Engineer: The target is a STAS domain-containing protein from Gammaproteobacteria: MAKNSKKNKSTAQDITIDCGDLLDISMVNEINQKLKESLSAGRDISINISNIERIDTAGAQMLCAFYQDAKSKKIKCEWTPPSGIFSKSIEQLGLSEHLEIPATS

The starting design is a 91-residue minibinder: MLKELIEKMIKLVEEYKTTDMDKKSVNEVKDILDKVIDAIDKIKDEKLKDSARDMKYVAQFLYILVDNGDKDESQLNIGLLFYRGFKKEVN

Co-folded model of the target and the binder:
Amino acid sequence: MAKNSKKNKSTAQDITIDCGDLLDISMVNEINQKLKESLSAGRDISINISNIERIDTAGAQMLCAFYQDAKSKKIKCEWTPPSGIFSKSIEQLGLSEHLEIPATS
Amino acid sequence: MLKELIEKMIKLVEEYKTTDMDKKSVNEVKDILDKVIDAIDKIKDEKLKDSARDMKYVAQFLYILVDNGDKDESQLNIGLLFYRGFKKEVN
């Protein structure tokens, strides 16, 4: 109802992108469009990676490029705590420190 | 052959990234990406098996970017970086 009636906007100021459960070639087109739109808004961004059950190299490439763009534009980007599968895959690719991914728990 | 095909793909994707291409030229970029994907599927070298799988996904995403008319420099550069490394691994 009136959730936005007053001091409604700390989370509404941030853009939340939900990566869902598949961060792979079947989804990169859709998710990349959302990521690019978030960068155009110039607001802080929160990326939900907590439910990821599958990621491939296309998904990893997409996140790396997005994170580099956010840093270059000085946009604050935060990751939700990652799923175990996400963490394992990103660690195997050597990207955990580059993406500054928090611990799963 | 695969190395030369990859070199041509890299060149065409770089041109896509840095120039305004007409539709015919964009279709040539998509065609070379398809040919790279097909050539990767024919790799029988066991030591390349995992990297070939990964590079197929990278080419598929590059295809999506080009098909969308997307000139996202960071996405294209990272995909090309992967392929420059892969090129060194193939014969």

How does it sit?

Analyst: All structures and binding effects here are computed predictions, with no experimental measurement behind them. The binder lays its third and fourth helices across a mostly helical site. From helix 3, Phe61 rests against target Val28, Asn32, Ala58, Gln61 and Met62. From helix 4, Gln75, Ile78 and Phe82 follow the target from Thr57 to Ala65. In the connecting loop, binder Asp70 forms a salt bridge with target Lys36.

Engineer: Call the best design at each point the parent. Does the binder mutation N68Y outperform it?

Analyst: No, it is predicted to underperform. Binder Asn68, on helix 3, hydrogen-bonds to target Asn29. The bulkier tyrosine may not fit there, but this candidate has no reliable pose to show why it falls behind.

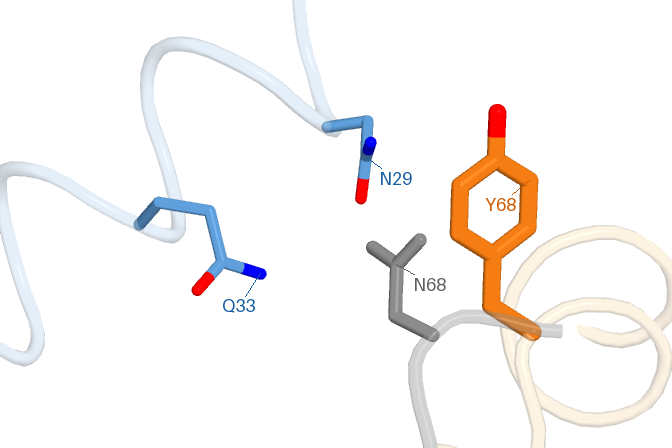
N68Y near target Asn29 and Gln33, with the old side chain gray, the new one orange and target residues blue. Here and below, any dashes link polar atoms that lie close in one sampled model; the text goes by what most predictions agree on, which may be fewer bonds.

Engineer: Quick check on L65M+Q75F: gain, loss, or wash?

Analyst: A large predicted loss. In the parent, binder Leu65 only grazes target Asn32, while Gln75 hydrogen-bonds to target Asn32 and the Met62 backbone. The candidate cannot be placed with confidence, and neither mutation can be blamed alone.

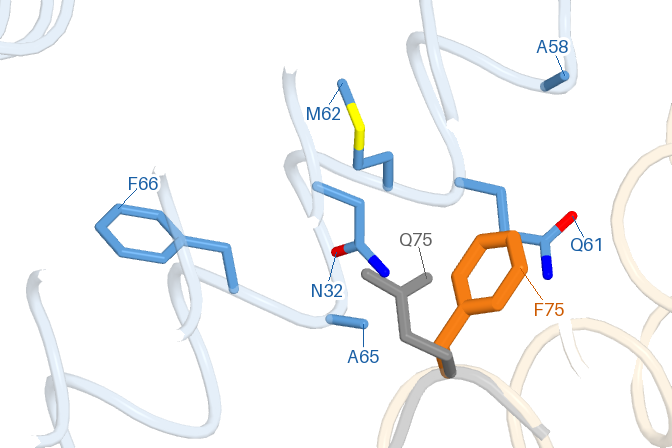
Q75F, overlaid on the parent's pose, with target Asn32, Ala58, Gln61, Met62, Ala65 and Phe66.

Engineer: How does F82L alter the interaction?

Analyst: It leaves the modelled interaction about the same. Binder Phe82 lies against target Thr57 and Gln61, whereas leucine just brushes Thr57. The ring's contacts seem dispensable in this background, but the parent stays.

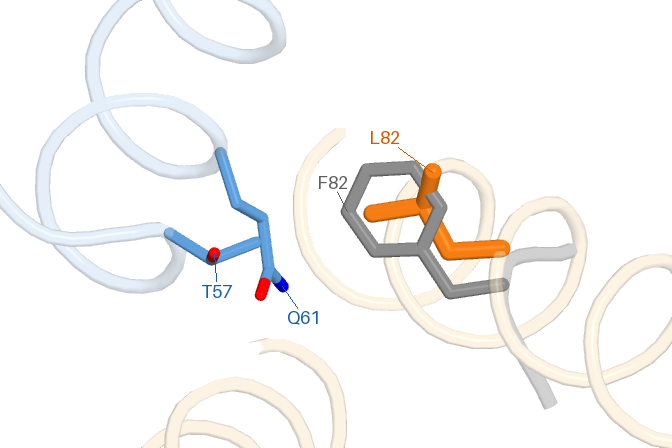
F82L beside target Thr57 and Gln61.

Engineer: Would you expect D50E+I78Y to destabilise the complex?

Analyst: No, it is predicted to stabilise it, and this becomes the parent. Binder Tyr78 keeps isoleucine's contacts with target Gln61, Cys64 and Ala65, reaches Gln68 and His98, and hydrogen-bonds to that histidine. Binder position 50 makes no lasting contact either way. The longer, hydroxyl-tipped ring is the plausible cause, though it is not isolated.

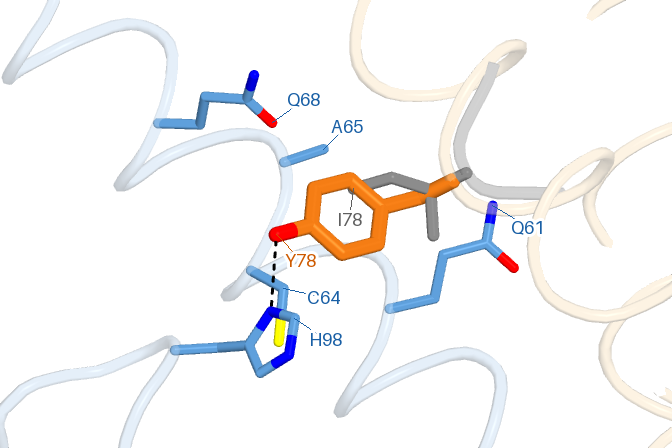
I78Y with target Gln61, Cys64, Ala65, Gln68 and His98.

Engineer: Would swapping the parent for F61I+N68T improve our hit?

Analyst: No, a major setback is predicted. The binder gives up both the broadly packed Phe61 ring and the Asn68 amide that bonds to target Asn29. Losing the ring may hollow out the interface, but no trustworthy pose emerges to confirm that.

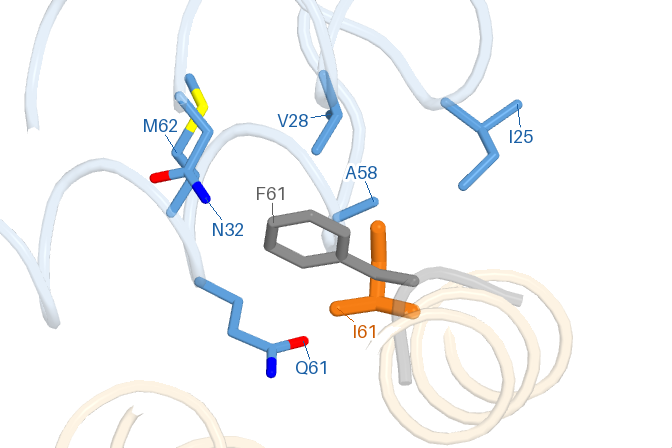
F61I among target Ile25, Val28, Asn32, Ala58, Gln61 and Met62.

Engineer: Does I64K outperform the parent at binding?

Analyst: No, it is expected to bind less well. Binder Ile64, on helix 3, sits against target Asn29. Lysine keeps that contact and adds target Ile25, but hydrogen bonds from binder Asn68 to target Asn29 and binder Ser74 to target Asp69 disappear. A charge beside a greasy residue may unsettle the wider fit.

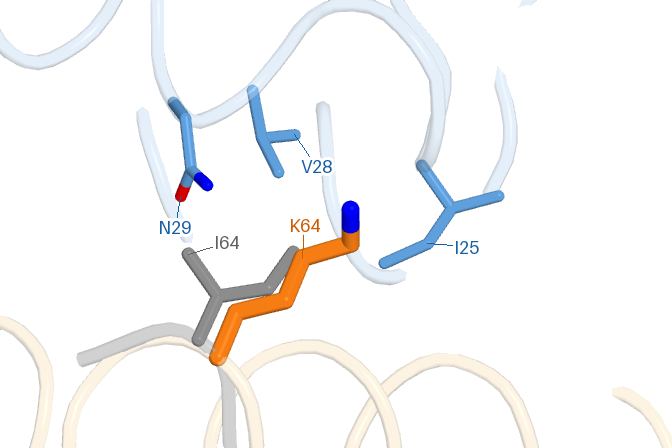
I64K near target Ile25, Val28 and Asn29.

Engineer: Is Q75L a gain, a loss, or a wash?

Analyst: A predicted gain, and it is carried forward. Binder Leu75 gives up glutamine's side-chain hydrogen bonds, keeps the backbone bond to target Gln61, and nestles against Gln61, Met62 and Ala65. Elsewhere, binder Asp72 gains a salt bridge to target Lys36 and binder Ser74 a hydrogen bond to target Gln68, while binder Tyr78 leaves target Gln61. The methionine and alanine surface probably suits a nonpolar partner better than an amide.

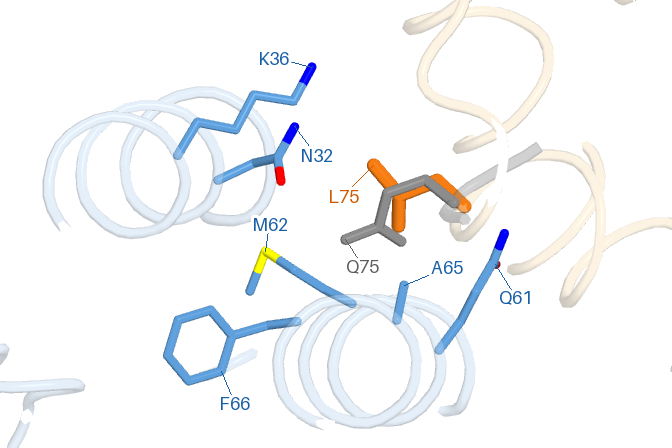
Q75L with target Asn32, Lys36, Gln61, Met62, Ala65 and Phe66.

Engineer: What does Y57F+L75F do to the interaction?

Analyst: The computed interaction is greatly diminished. Binder Phe57 meets target Ile25 and Asp56 just as tyrosine does. Binder Phe75, however, trades packing against target Gln61 and Met62 for Asn32 and Lys36, and binder Ser74 loses its bond to target Gln68. The ring may be too large for leucine's place, although both mutations could contribute.

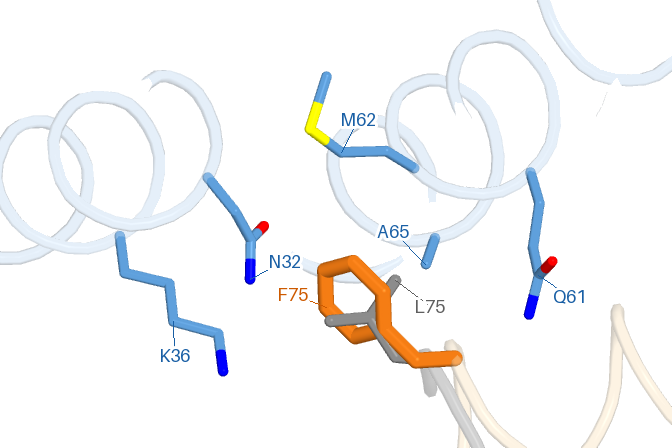
L75F with target Asn32, Lys36, Gln61, Met62 and Ala65.

Engineer: Would you expect D54K+Y57P to destabilise the complex?

Analyst: No, the modelled complex is stabilised, and both mutations join the parent. On helix 3, Asp54 hydrogen-bonds to and leans on target Thr57, whereas Lys54 holds it through a backbone bond. Binder Pro57 keeps tyrosine's contact with target Asp56 but drops Ile25. These sparser contacts do not explain the gain, particularly as proline often strains a helix.

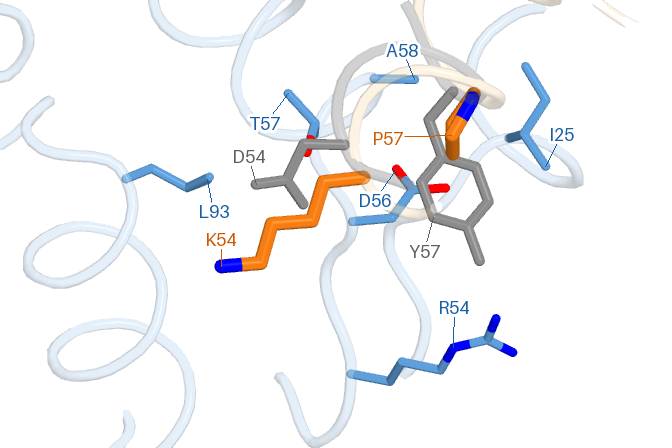
D54K+Y57P near target Ile25, Arg54, Asp56, Thr57, Ala58 and Leu93.

Engineer: Would moving to K54A improve our hit?

Analyst: No, it is predicted to be a lateral change, so Lys54 stays. Alanine makes the same backbone bond to target Thr57, and binder Pro57 picks up target Ala58. Lysine's length and charge apparently add little.

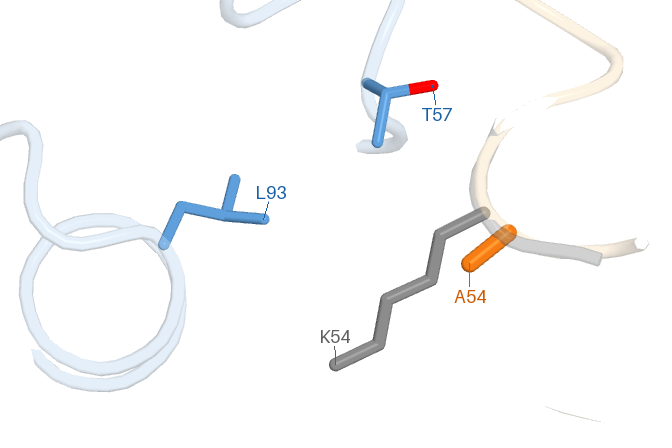
K54A beside target Thr57 and Leu93.

Engineer: Does L75A+F82M outperform the parent?

Analyst: No, it underperforms in the predictions. Binder Ala75 retains the backbone bond but loses leucine's packing against target Gln61, Met62 and Ala65. Binder Met82 still meets target Thr57 and Gln61, yet misses Leu95, which the parent's ring now reaches. Both mutations thin the nonpolar contact, so either could be responsible.

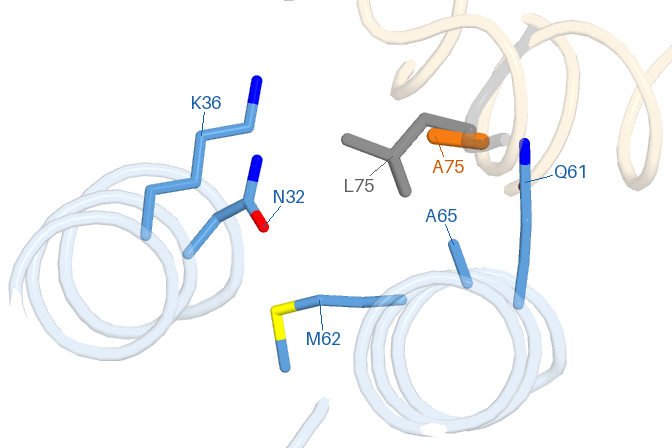
L75A with target Asn32, Lys36, Gln61, Met62 and Ala65.

Engineer: And L75Q+F82L: gain, loss, or wash?

Analyst: A predicted loss. Binder Gln75 recovers its bonds to target Asn32 and the Met62 backbone, while Leu82 touches only target Gln61. The bond from binder Ser74 to target Asp69 also goes. This fits the earlier preference for leucine at binder position 75, though the smaller residue at 82 may share the cost.

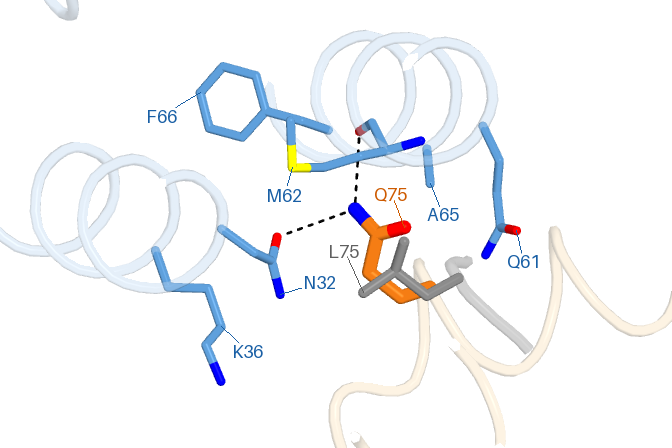
L75Q with target Asn32, Lys36, Gln61, Met62, Ala65 and Phe66.

Engineer: How does D70S+L75F change the interaction?

Analyst: It is sharply diminished in the prediction. Serine in the binder's loop gives up the Asp70 salt bridge to target Lys36 and finds no stable replacement. Binder Phe75 keeps target Met62 and Ala65 but shifts its packing from Gln61 to Asn32. Lost charge pairing may compound an awkward fit.

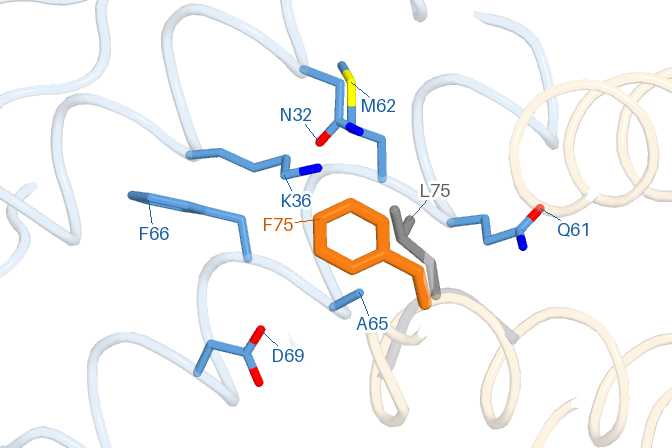
L75F among target Asn32, Lys36, Gln61, Met62, Ala65, Phe66 and Asp69.

Engineer: Would you expect M55L+L75F to destabilise the complex?

Analyst: Yes, that is the prediction. Binder position 55 only skims target Thr57 with either residue. Binder Phe75 spreads toward target Asn32 and Lys36, while binder Asp72 and Phe82 lose their packing against target Lys36 and Thr57, respectively. Crowding by the ring is again plausible, though it is not tested alone.

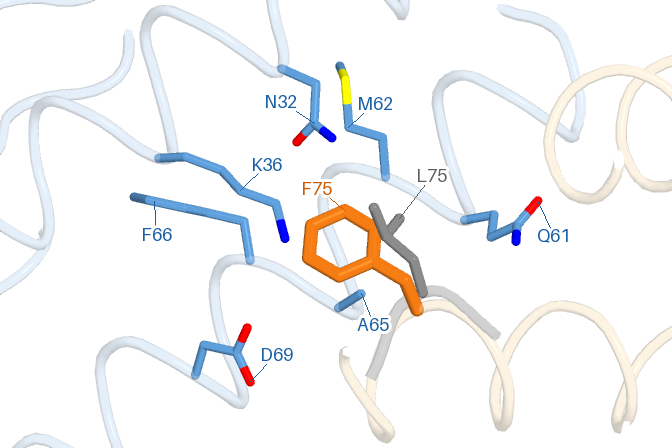
L75F beside target Asn32, Lys36, Gln61, Met62, Ala65, Phe66 and Asp69.

Engineer: Would swapping the parent for F61V improve our hit?

Analyst: No, a setback is expected. Binder Val61 still touches target Ala58 and Gln61 but falls short of Val28, Asn32 and Met62. Binder Ile64 picks up target Val28, evidently without making up the difference. This single mutation suggests that the ring's reach across the site matters.

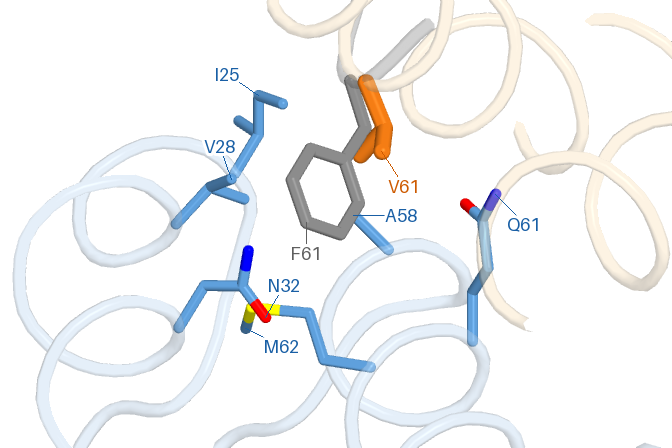
F61V among target Ile25, Val28, Asn32, Ala58, Gln61 and Met62.

Engineer: Does N68D bind better than the parent?

Analyst: No, they are predicted to perform alike, and the parent is kept. Binder Asn68 now makes only glancing contact with target Asn29, as does aspartate. A similarly sized residue seems tolerated at this edge despite its charge.

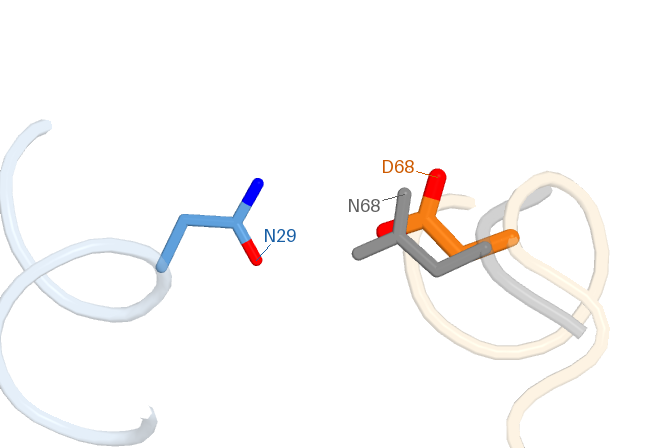
N68D beside target Asn29.

Engineer: Quick check on P57M+S74V: gain, loss, or wash?

Analyst: A heavy predicted loss. Binder Met57 regains target Ile25. Binder Val74 meets target Ala65, Gln68 and Asp69, but lacks serine's hydroxyl for bonding to Asp69. Binder Lys54 also loses its backbone bond to target Thr57, and binder Leu75 leaves target Met62. The extra bulk from either mutation may shift how the helices sit.

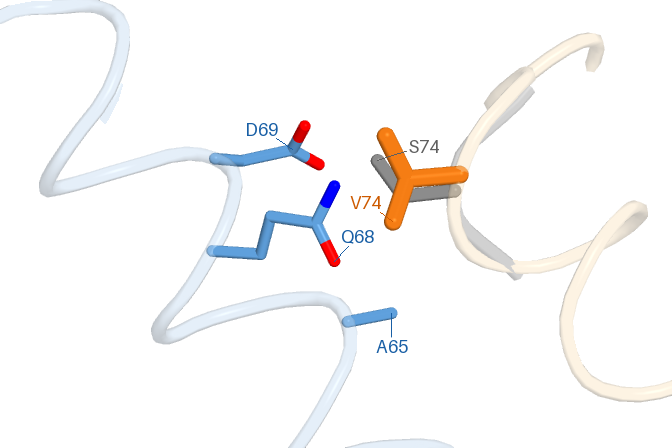
S74V with target Ala65, Gln68 and Asp69.

Engineer: How does Y78E+F82L alter the interaction?

Analyst: The modelled interaction is diminished. Binder Glu78 stays against target Cys64 and Ala65 but loses His98, hydrogen bond included. Binder Leu82 leaves target Leu95 and scarcely reaches Thr57 and Gln61. Since F82L alone is neutral in the starting design, suspicion falls on placing a carboxylate against a largely nonpolar patch, although the background has changed.

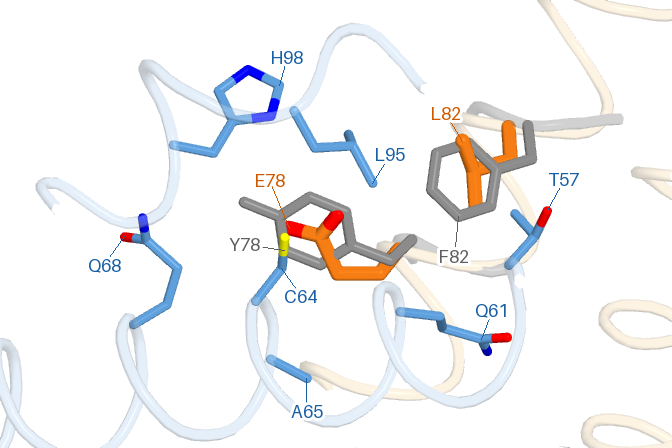
Y78E+F82L with target Thr57, Gln61, Cys64, Ala65, Gln68, Leu95 and His98.

Engineer: Which design comes out best overall?

Analyst: The one carrying D50E+D54K+Y57P+Q75L+I78Y. It is predicted to bind far better than the starting design, with a confidently modelled interface: MLKELIEKMIKLVEEYKTTDMDKKSVNEVKDILDKVIDAIDKIKDEKLKESARKMKPVAQFLYILVDNGDKDESLLNYGLLFYRGFKKEVN

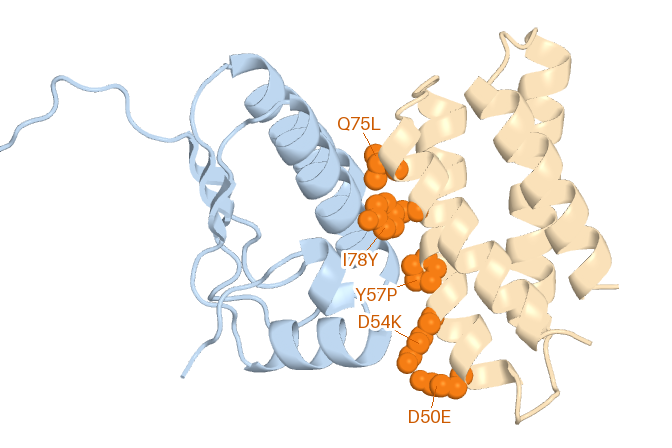
The whole final complex, with the target pale blue, the binder pale orange and side chains that differ from the start as orange spheres.

Engineer: So what does this target want from a binder?

Analyst: The predictions favor a closely fitted nonpolar centre. Binder position 61 suits phenylalanine, spanning target Val28 and Met62. Position 75 suits leucine against target Met62 and Ala65. Tyrosine at 78 appears useful for covering target Cys64 and Ala65 while bonding to His98, and Phe82 extends the packing to target Leu95, though the need for it is less certain.

Around that centre, the favored design pairs binder Asp70 and Asp72 with target Lys36, and binder Ser74 with target Asp69. Position 54 holds target Thr57 through a backbone bond and accepts lysine or alanine alongside binder Pro57.

The predictions argue against shrinking binder position 61, and against lysine at 64 or tyrosine at 68. Leucine beats glutamine at 75 despite making fewer hydrogen bonds. On the weaker evidence of paired mutations, they also disfavor phenylalanine or alanine at 75, glutamate at 78, and removing the charge at 70 or the hydroxyl at 74.